# Nanobody substitutions against the molybdopterin synthase sulfur carrier subunit

A site made of a strand edge, a helix and neighbouring loops poses a mixed chemical problem: a binder has to cover nonpolar side chains while compensating the polar groups it takes away from water. Here that site lay on the molybdopterin synthase sulfur carrier subunit of Gammaproteobacteria, and the binder was a 123-residue nanobody. All structures and binding outcomes below were computed, and none was measured.

Target sequence: MIKVLFFGQLKDQVQTGSIEVAQSVEDVANLKKTLVLYHPQWSEYLSADSTLVAVNQTIGNENTLLTDGDEVAFFPPVTGG

Starting nanobody: EVQLLESGGGEVQPGGSLRLSCAASGFTFSSYIMSWYRQAPGKQREWVSTINQRGNTAYAESVKGRFTISRDNAKNTLYLQMSSLRAEDTAVYYCAKNIPTYSGDSIRILPYWGQGTLVTVKP

The two are predicted to dock like this:
Amino acid sequence: MIKVLFFGQLKDQVQTGSIEVAQSVEDVANLKKTLVLYHPQWSEYLSADSTLVAVNQTIGNENTLLTDGDEVAFFPPVTGG
Amino acid sequence: EVQLLESGGGEVQPGGSLRLSCAASGFTFSSYIMSWYRQAPGKQREWVSTINQRGNTAYAESVKGRFTISRDNAKNTLYLQMSSLRAEDTAVYYCAKNIPTYSGDSIRILPYWGQGTLVTVKP
């Protein structure tokens, strides 16, 4: 089970605060593909260049590995350009 | 009553092929995202592949290029075409219906399992 949280404008865009999936995923990139499989309309909001990610409250990236029970938070790419 | 009945398992030589089928009933098959999972002796059940309602697919890295998931919505049947089989592919293979549950602004997607079909790849 992976718990996914959406923050900022991203939460409004996906119209969901969180989603939990039982499907195992190898890393953050595979998690995004999985979420788009379940909600194809999310593809434009979850692109690799459109989001920042934290895994278990630690800043991560697309290659961050995931394990069952992890909490993944997505944020909009707001400032530090 | 939701039923998922897997078939097509059996013994095969390394490098061989098998096609698994999952006959679904008791729900609108075309409306659900479907998956295959497997469980090898002494291991936890692991995800193999998922196909959504539009036919888009995803695969575990260990099976990519060797396995193909497909669905026939007219026959309410999910398939897994397995090729280039290896000893490590020996497992009970399960069909799964992915069930969304909604609570407030949260979504939880959980599998509903079939009974499984055994695939044995001879050493």

Residues are numbered sequentially along each chain, not by an antibody scheme. Each step was made on the running best, and its substitutions were carried forward only where stated.

## Step 1: N52S

N52S greatly weakened predicted binding to the target. In CDR2, N52 had rested against target L37 and hydrogen-bonded to its backbone. The serine variant could not be placed reliably, perhaps because the shorter side chain fell short of both interactions.

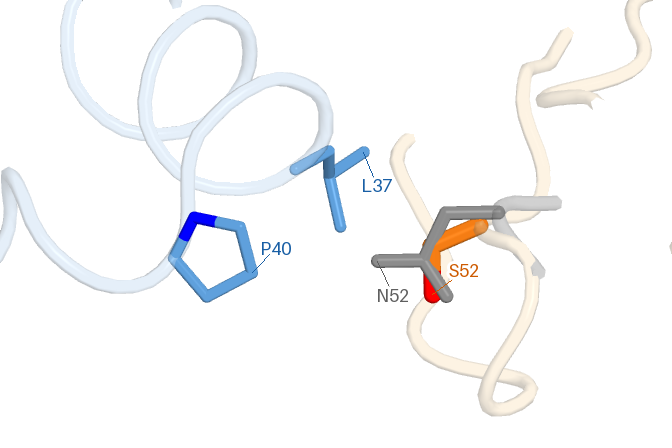
N52S is shown near target L37 and P40, with the old side chain gray, the new one orange and target residues blue. Only one of the repeated predictions is pictured each time, with dashes for its possible hydrogen bonds; the discussion ignores those that don't recur across predictions.

## Step 2: N56Q

With N56Q, the nanobody was predicted to stick about as tightly as before. This CDR2 residue only grazed target L37, and the longer glutamine also brushed target P40. Binder R108 gained contact with target M1, without evident benefit.

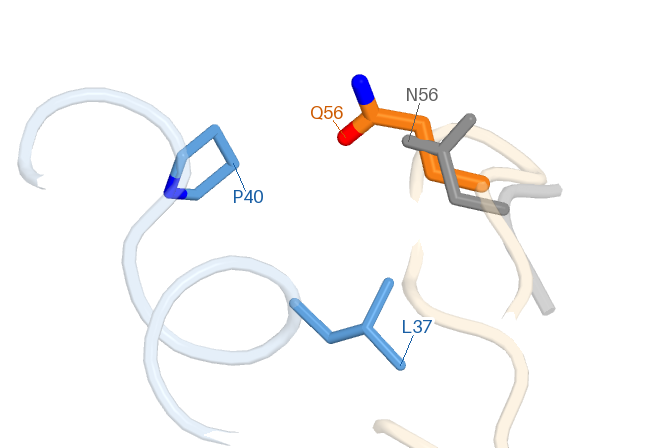
N56Q is shown beside target L37 and P40.

## Step 3: N98F+R108E

The binder with N98F+R108E was expected to bind far less avidly than the running best. In CDR3, N98 had lightly touched target Y38, while R108 lay against target E20 in a salt bridge. No dependable complex emerged. Repulsion between glutamates was a plausible cause, although the bulky phenylalanine may have contributed.

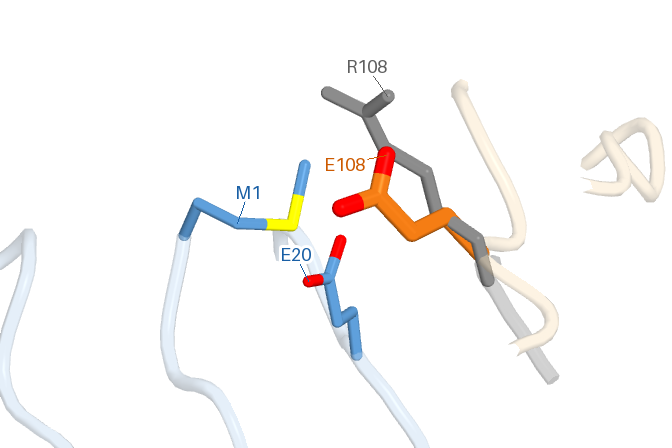
R108E is overlaid on the earlier pose near target M1 and E20.

## Step 4: I107D

The modelled complex bearing I107D was much looser than that of the running best. I107 in CDR3 had covered target T16 and I19 while its backbone paired with target S18 and E20. Aspartate left the binding mode uncertain, probably because burying a charge there was costly.

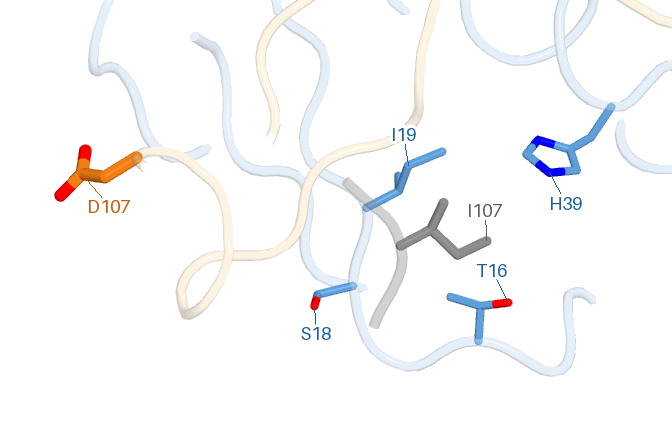
I107D is overlaid on the earlier pose among target T16, S18, I19 and H39.

## Step 5: I33Y

With I33Y, predicted recognition of the target deteriorated sharply. I33 in CDR1 had leaned on target Y38, and the variant found no convincing fit. The aromatic ring may have been too large for that space.

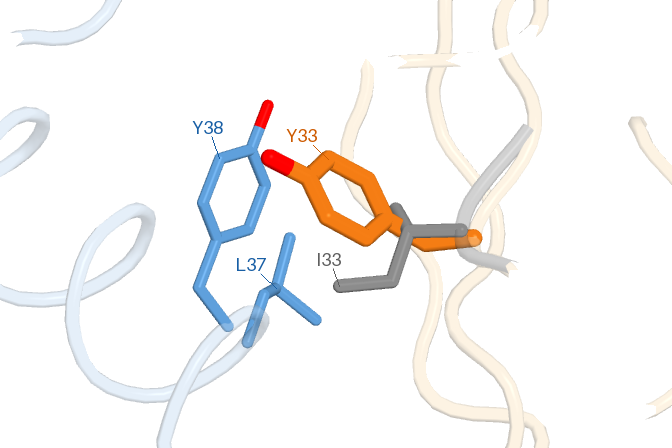
I33Y is overlaid on the earlier pose beside target L37 and Y38.

## Step 6: T57N+S106G

T57N+S106G strengthened predicted binding, and both substitutions were carried forward. CDR2 position 57 skimmed target L37 before and after. In CDR3, glycine gave up the serine's hydrogen bond to target S18, leaving marginal contact with it and target T16, and binder D105 lost its backbone pairing with S18. These contacts did not explain the gain, and neither substitution could be credited alone.

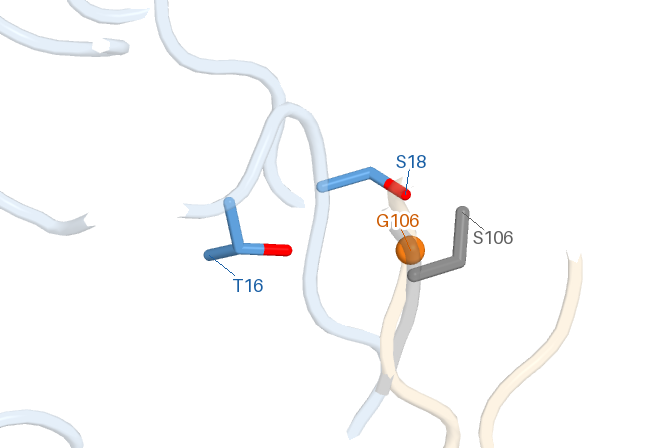
S106G is shown beside target T16 and S18.

## Step 7: D105N+L110F

Put simply, D105N+L110F made the nanobody stick far less tightly in the prediction. In CDR3, D105 had formed a salt bridge with target K11 and backbone hydrogen bonds to target T16 and G17, while L110 met target M1. The variant had no trustworthy placement. Losing the charge, adding the ring, or both could have been responsible.

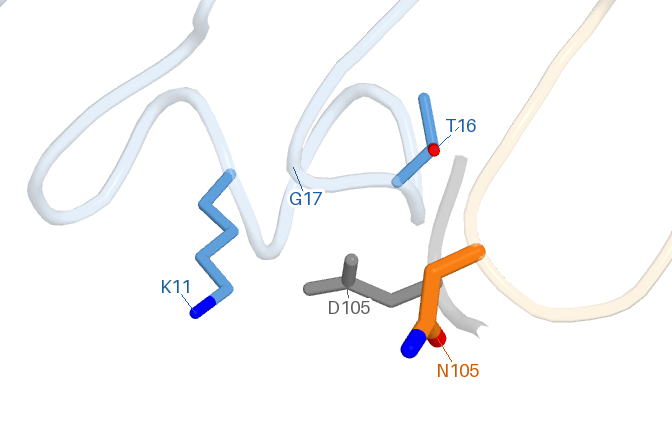
D105N is shown with target K11, T16 and G17.

## Step 8: R54G+L110M

The binder with R54G+L110M was expected to bind about as avidly as the running best. Glycine removed a faint CDR2 contact with target P40, and methionine lay against target M1 as leucine had. In the framework, W47 gained a hydrogen bond to target Q23, while K64 approached the like-charged target K33. The changes may have been minor or offsetting.

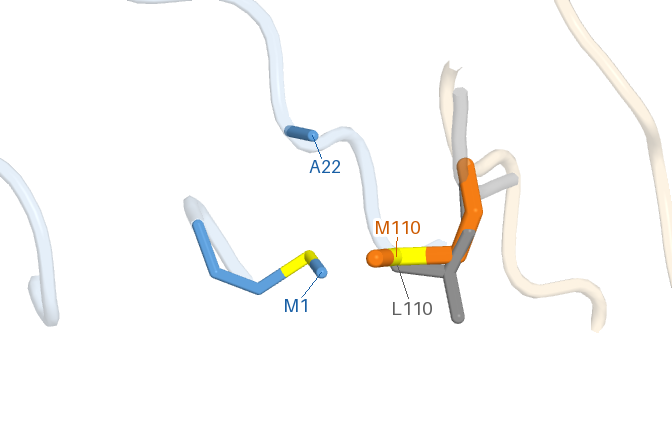
L110M is shown near target M1 and A22.

## Step 9: A58I

The complex bearing A58I was predicted to be tighter, and this variant became the running best. Alanine in CDR2 had scarcely reached target L37, whereas isoleucine packed against it. The added nonpolar burial apparently outweighed the loss of contact between binder T50 and target L37, and between binder L110 and target M1.

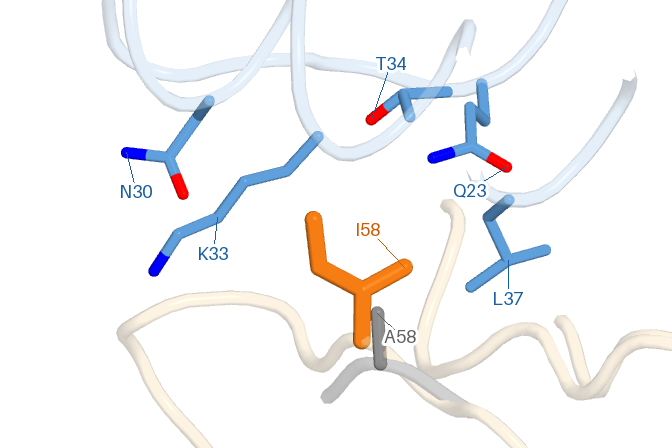
A58I is shown among target Q23, N30, K33, T34 and L37.

## Step 10: N52D

With N52D, computed recognition deteriorated severely. Aspartate still touched target L37 but lost the hydrogen bond to its backbone. The nanobody shifted, and its R54 left target P40. Asparagine had probably donated a hydrogen bond to a backbone carbonyl, which a carboxylate of similar shape cannot do.

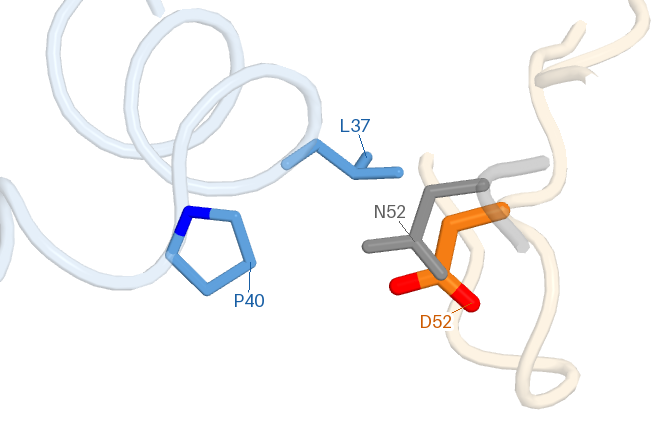
N52D is shown beside target L37 and P40.

## Step 11: R108P

R108P greatly weakened predicted binding. It removed the arginine that had packed and paired with target E20, and no reliable arrangement remained. Proline may also have distorted the backbone between binder I107 and I109, both of which hydrogen-bonded to the target strand.

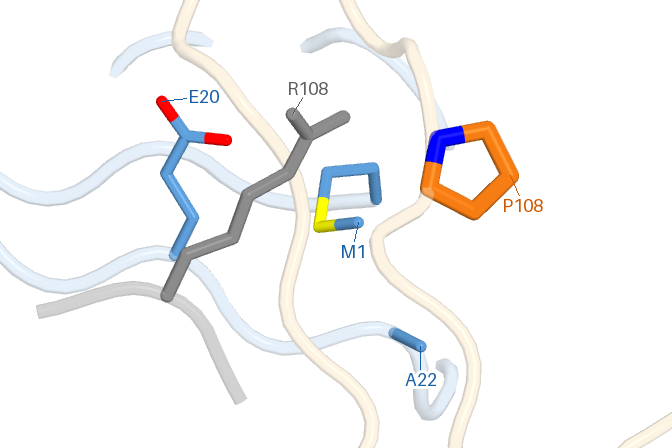
R108P is overlaid on the earlier pose near target M1, E20 and A22.

## Step 12: I58D+I107N

I58D+I107N made the modelled nanobody stick much less tightly. Polar groups replaced the isoleucines that had covered target L37 (position 58) and target T16 and I19 (position 107), and the docking became uncertain. Either loss of nonpolar packing might have sufficed.

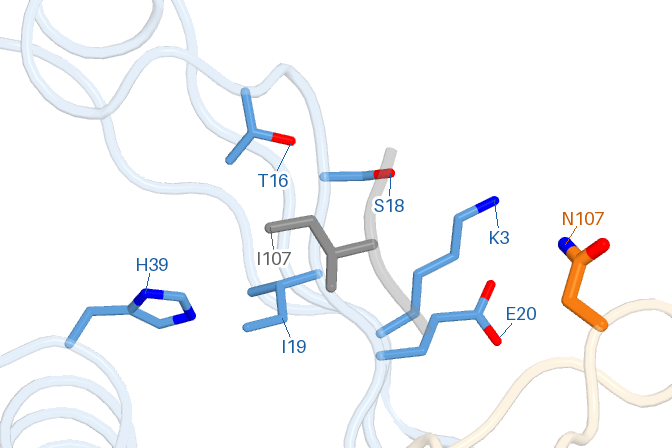
I107N is overlaid on the earlier pose near target T16, S18, I19 and E20.

## Step 13: I107T

The binder with I107T was expected to bind far less avidly than the running best. Threonine kept isoleucine's branching but offered less nonpolar surface to target T16 and I19, and no credible complex resulted. Branching alone therefore seemed insufficient.

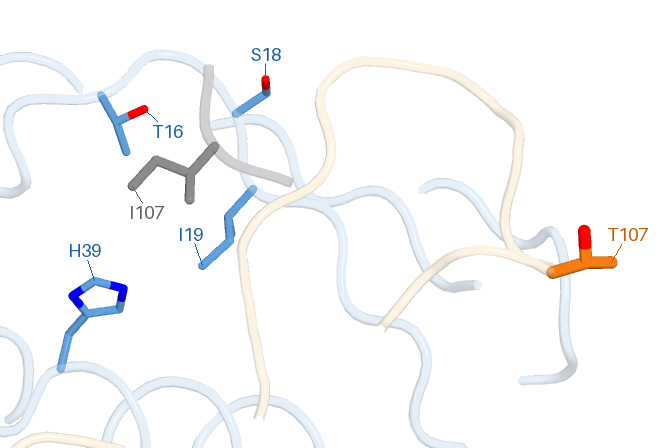
I107T is overlaid on the earlier pose among target T16, S18, I19 and H39.

## Step 14: T50Y

The computed complex bearing T50Y was far looser than that of the running best. T50 in CDR2 had hydrogen-bonded to target Q23. With tyrosine the nanobody had no well-defined position, suggesting that the ring crowded a space suited to a small polar group.

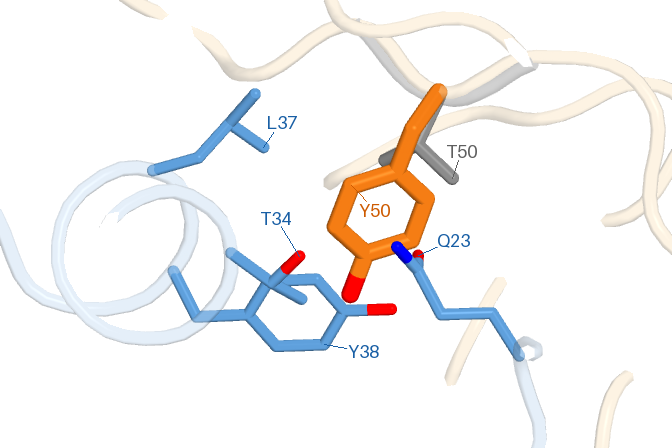
T50Y is overlaid on the earlier pose near target Q23, T34, L37 and Y38.

## Step 15: I107K

With I107K, predicted recognition fell steeply. Lysine replaced the side chain covering target T16 and I19, and the variant could not be docked with confidence. Together with aspartate and threonine, this pointed to a need for nonpolar bulk, with neither charge tolerated.

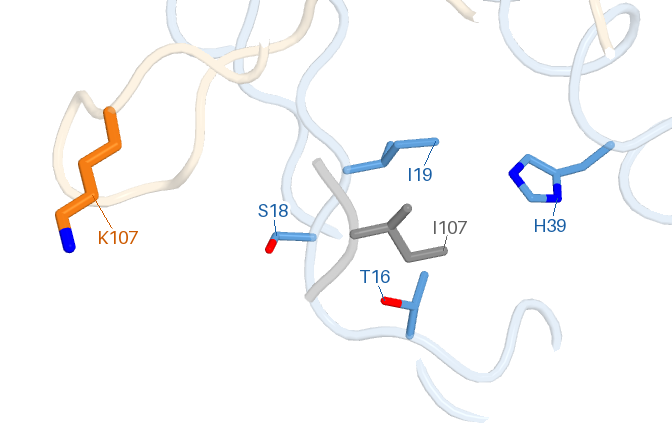
I107K is overlaid on the earlier pose among target T16, S18, I19 and H39.

## Step 16: I58V+G106S

I58V+G106S left predicted binding essentially unchanged, so I58 and G106 stayed. Valine kept the packing against target L37 and added target K33, while serine restored the hydrogen bond to target S18. Binder D105 exchanged its backbone hydrogen bond to target T16 for packing against target G17. The effects of the two substitutions could not be separated.

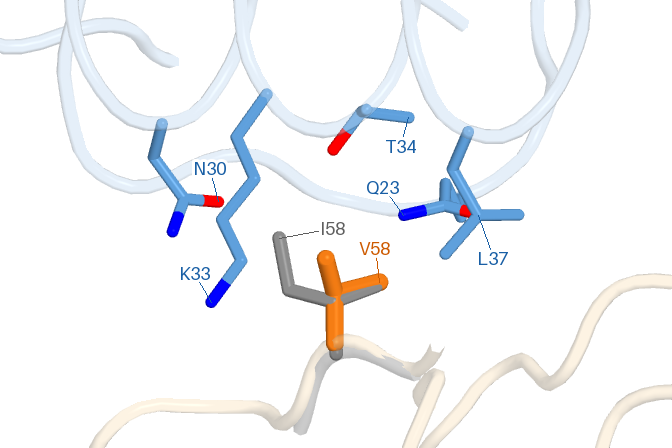
I58V is shown among target Q23, N30, K33, T34 and L37.

## Step 17: I33V

With I33V, predicted recognition improved, and the substitution was kept. Valine still lay against target Y38. Elsewhere, binder N98 gained a hydrogen bond to that tyrosine, binder T50 regained target L37, and binder I58 reached target N30. The smaller side chain may have let the nanobody settle closer to the helix, consistent with tyrosine's poor showing at this position.

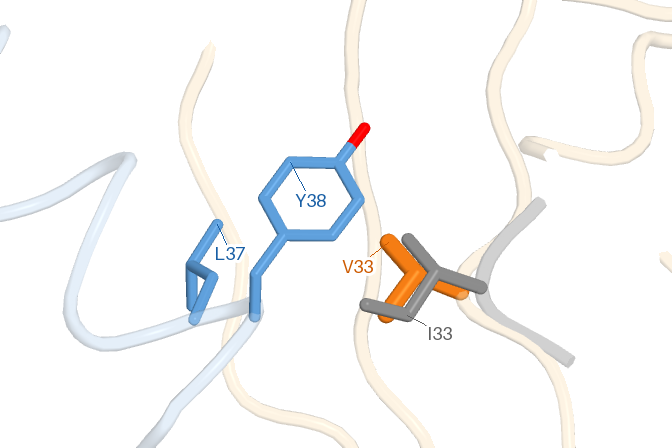
I33V is shown beside target L37 and Y38.

## The design with I33V+T57N+A58I+S106G

The best design overall carried I33V+T57N+A58I+S106G. It was predicted to bind far better than the start, and its interface was modelled with confidence.

Final nanobody: EVQLLESGGGEVQPGGSLRLSCAASGFTFSSYVMSWYRQAPGKQREWVSTINQRGNNIYAESVKGRFTISRDNAKNTLYLQMSSLRAEDTAVYYCAKNIPTYSGDGIRILPYWGQGTLVTVKP

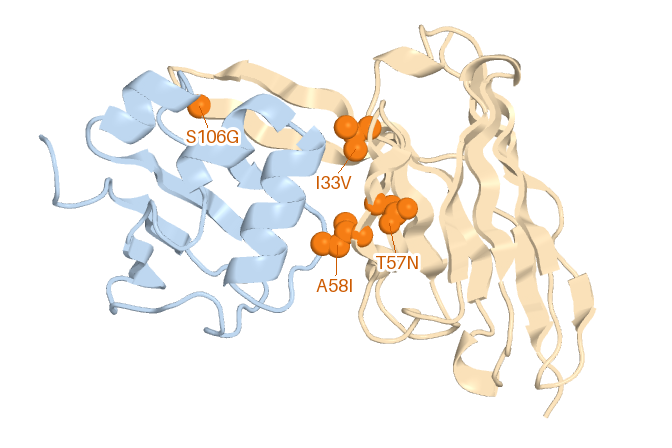
The whole final complex is shown with the target pale blue, the binder pale orange and the substituted side chains as orange spheres.

## What this target wants from a binder

The predictions favored a CDR3 that paired its backbone with target G17, S18 and E20 and laid nonpolar side chains alongside. Binder I107 covered target T16 and I19, and binder I109, which was never varied, covered target I19, V21 and Y38. An acid at binder position 105 and an arginine at 108 complemented target K11 and E20, although no step isolated either salt bridge.

Along the helix, the predictions favored closely sized binder side chains: valine at 33 against target Y38, a branched aliphatic residue at 58 against target L37, an asparagine donor at 52 for that leucine's backbone, and a small polar residue at 50 for target Q23. Binder N57 and G106 were favored as a pair, while positions 54 and 56 appeared more permissive.

The changes to avoid, on these predictions, were polar or charged residues at binder position 107, proline at 108, tyrosine at 33 or 50, and a shortened or acidic side chain at 52.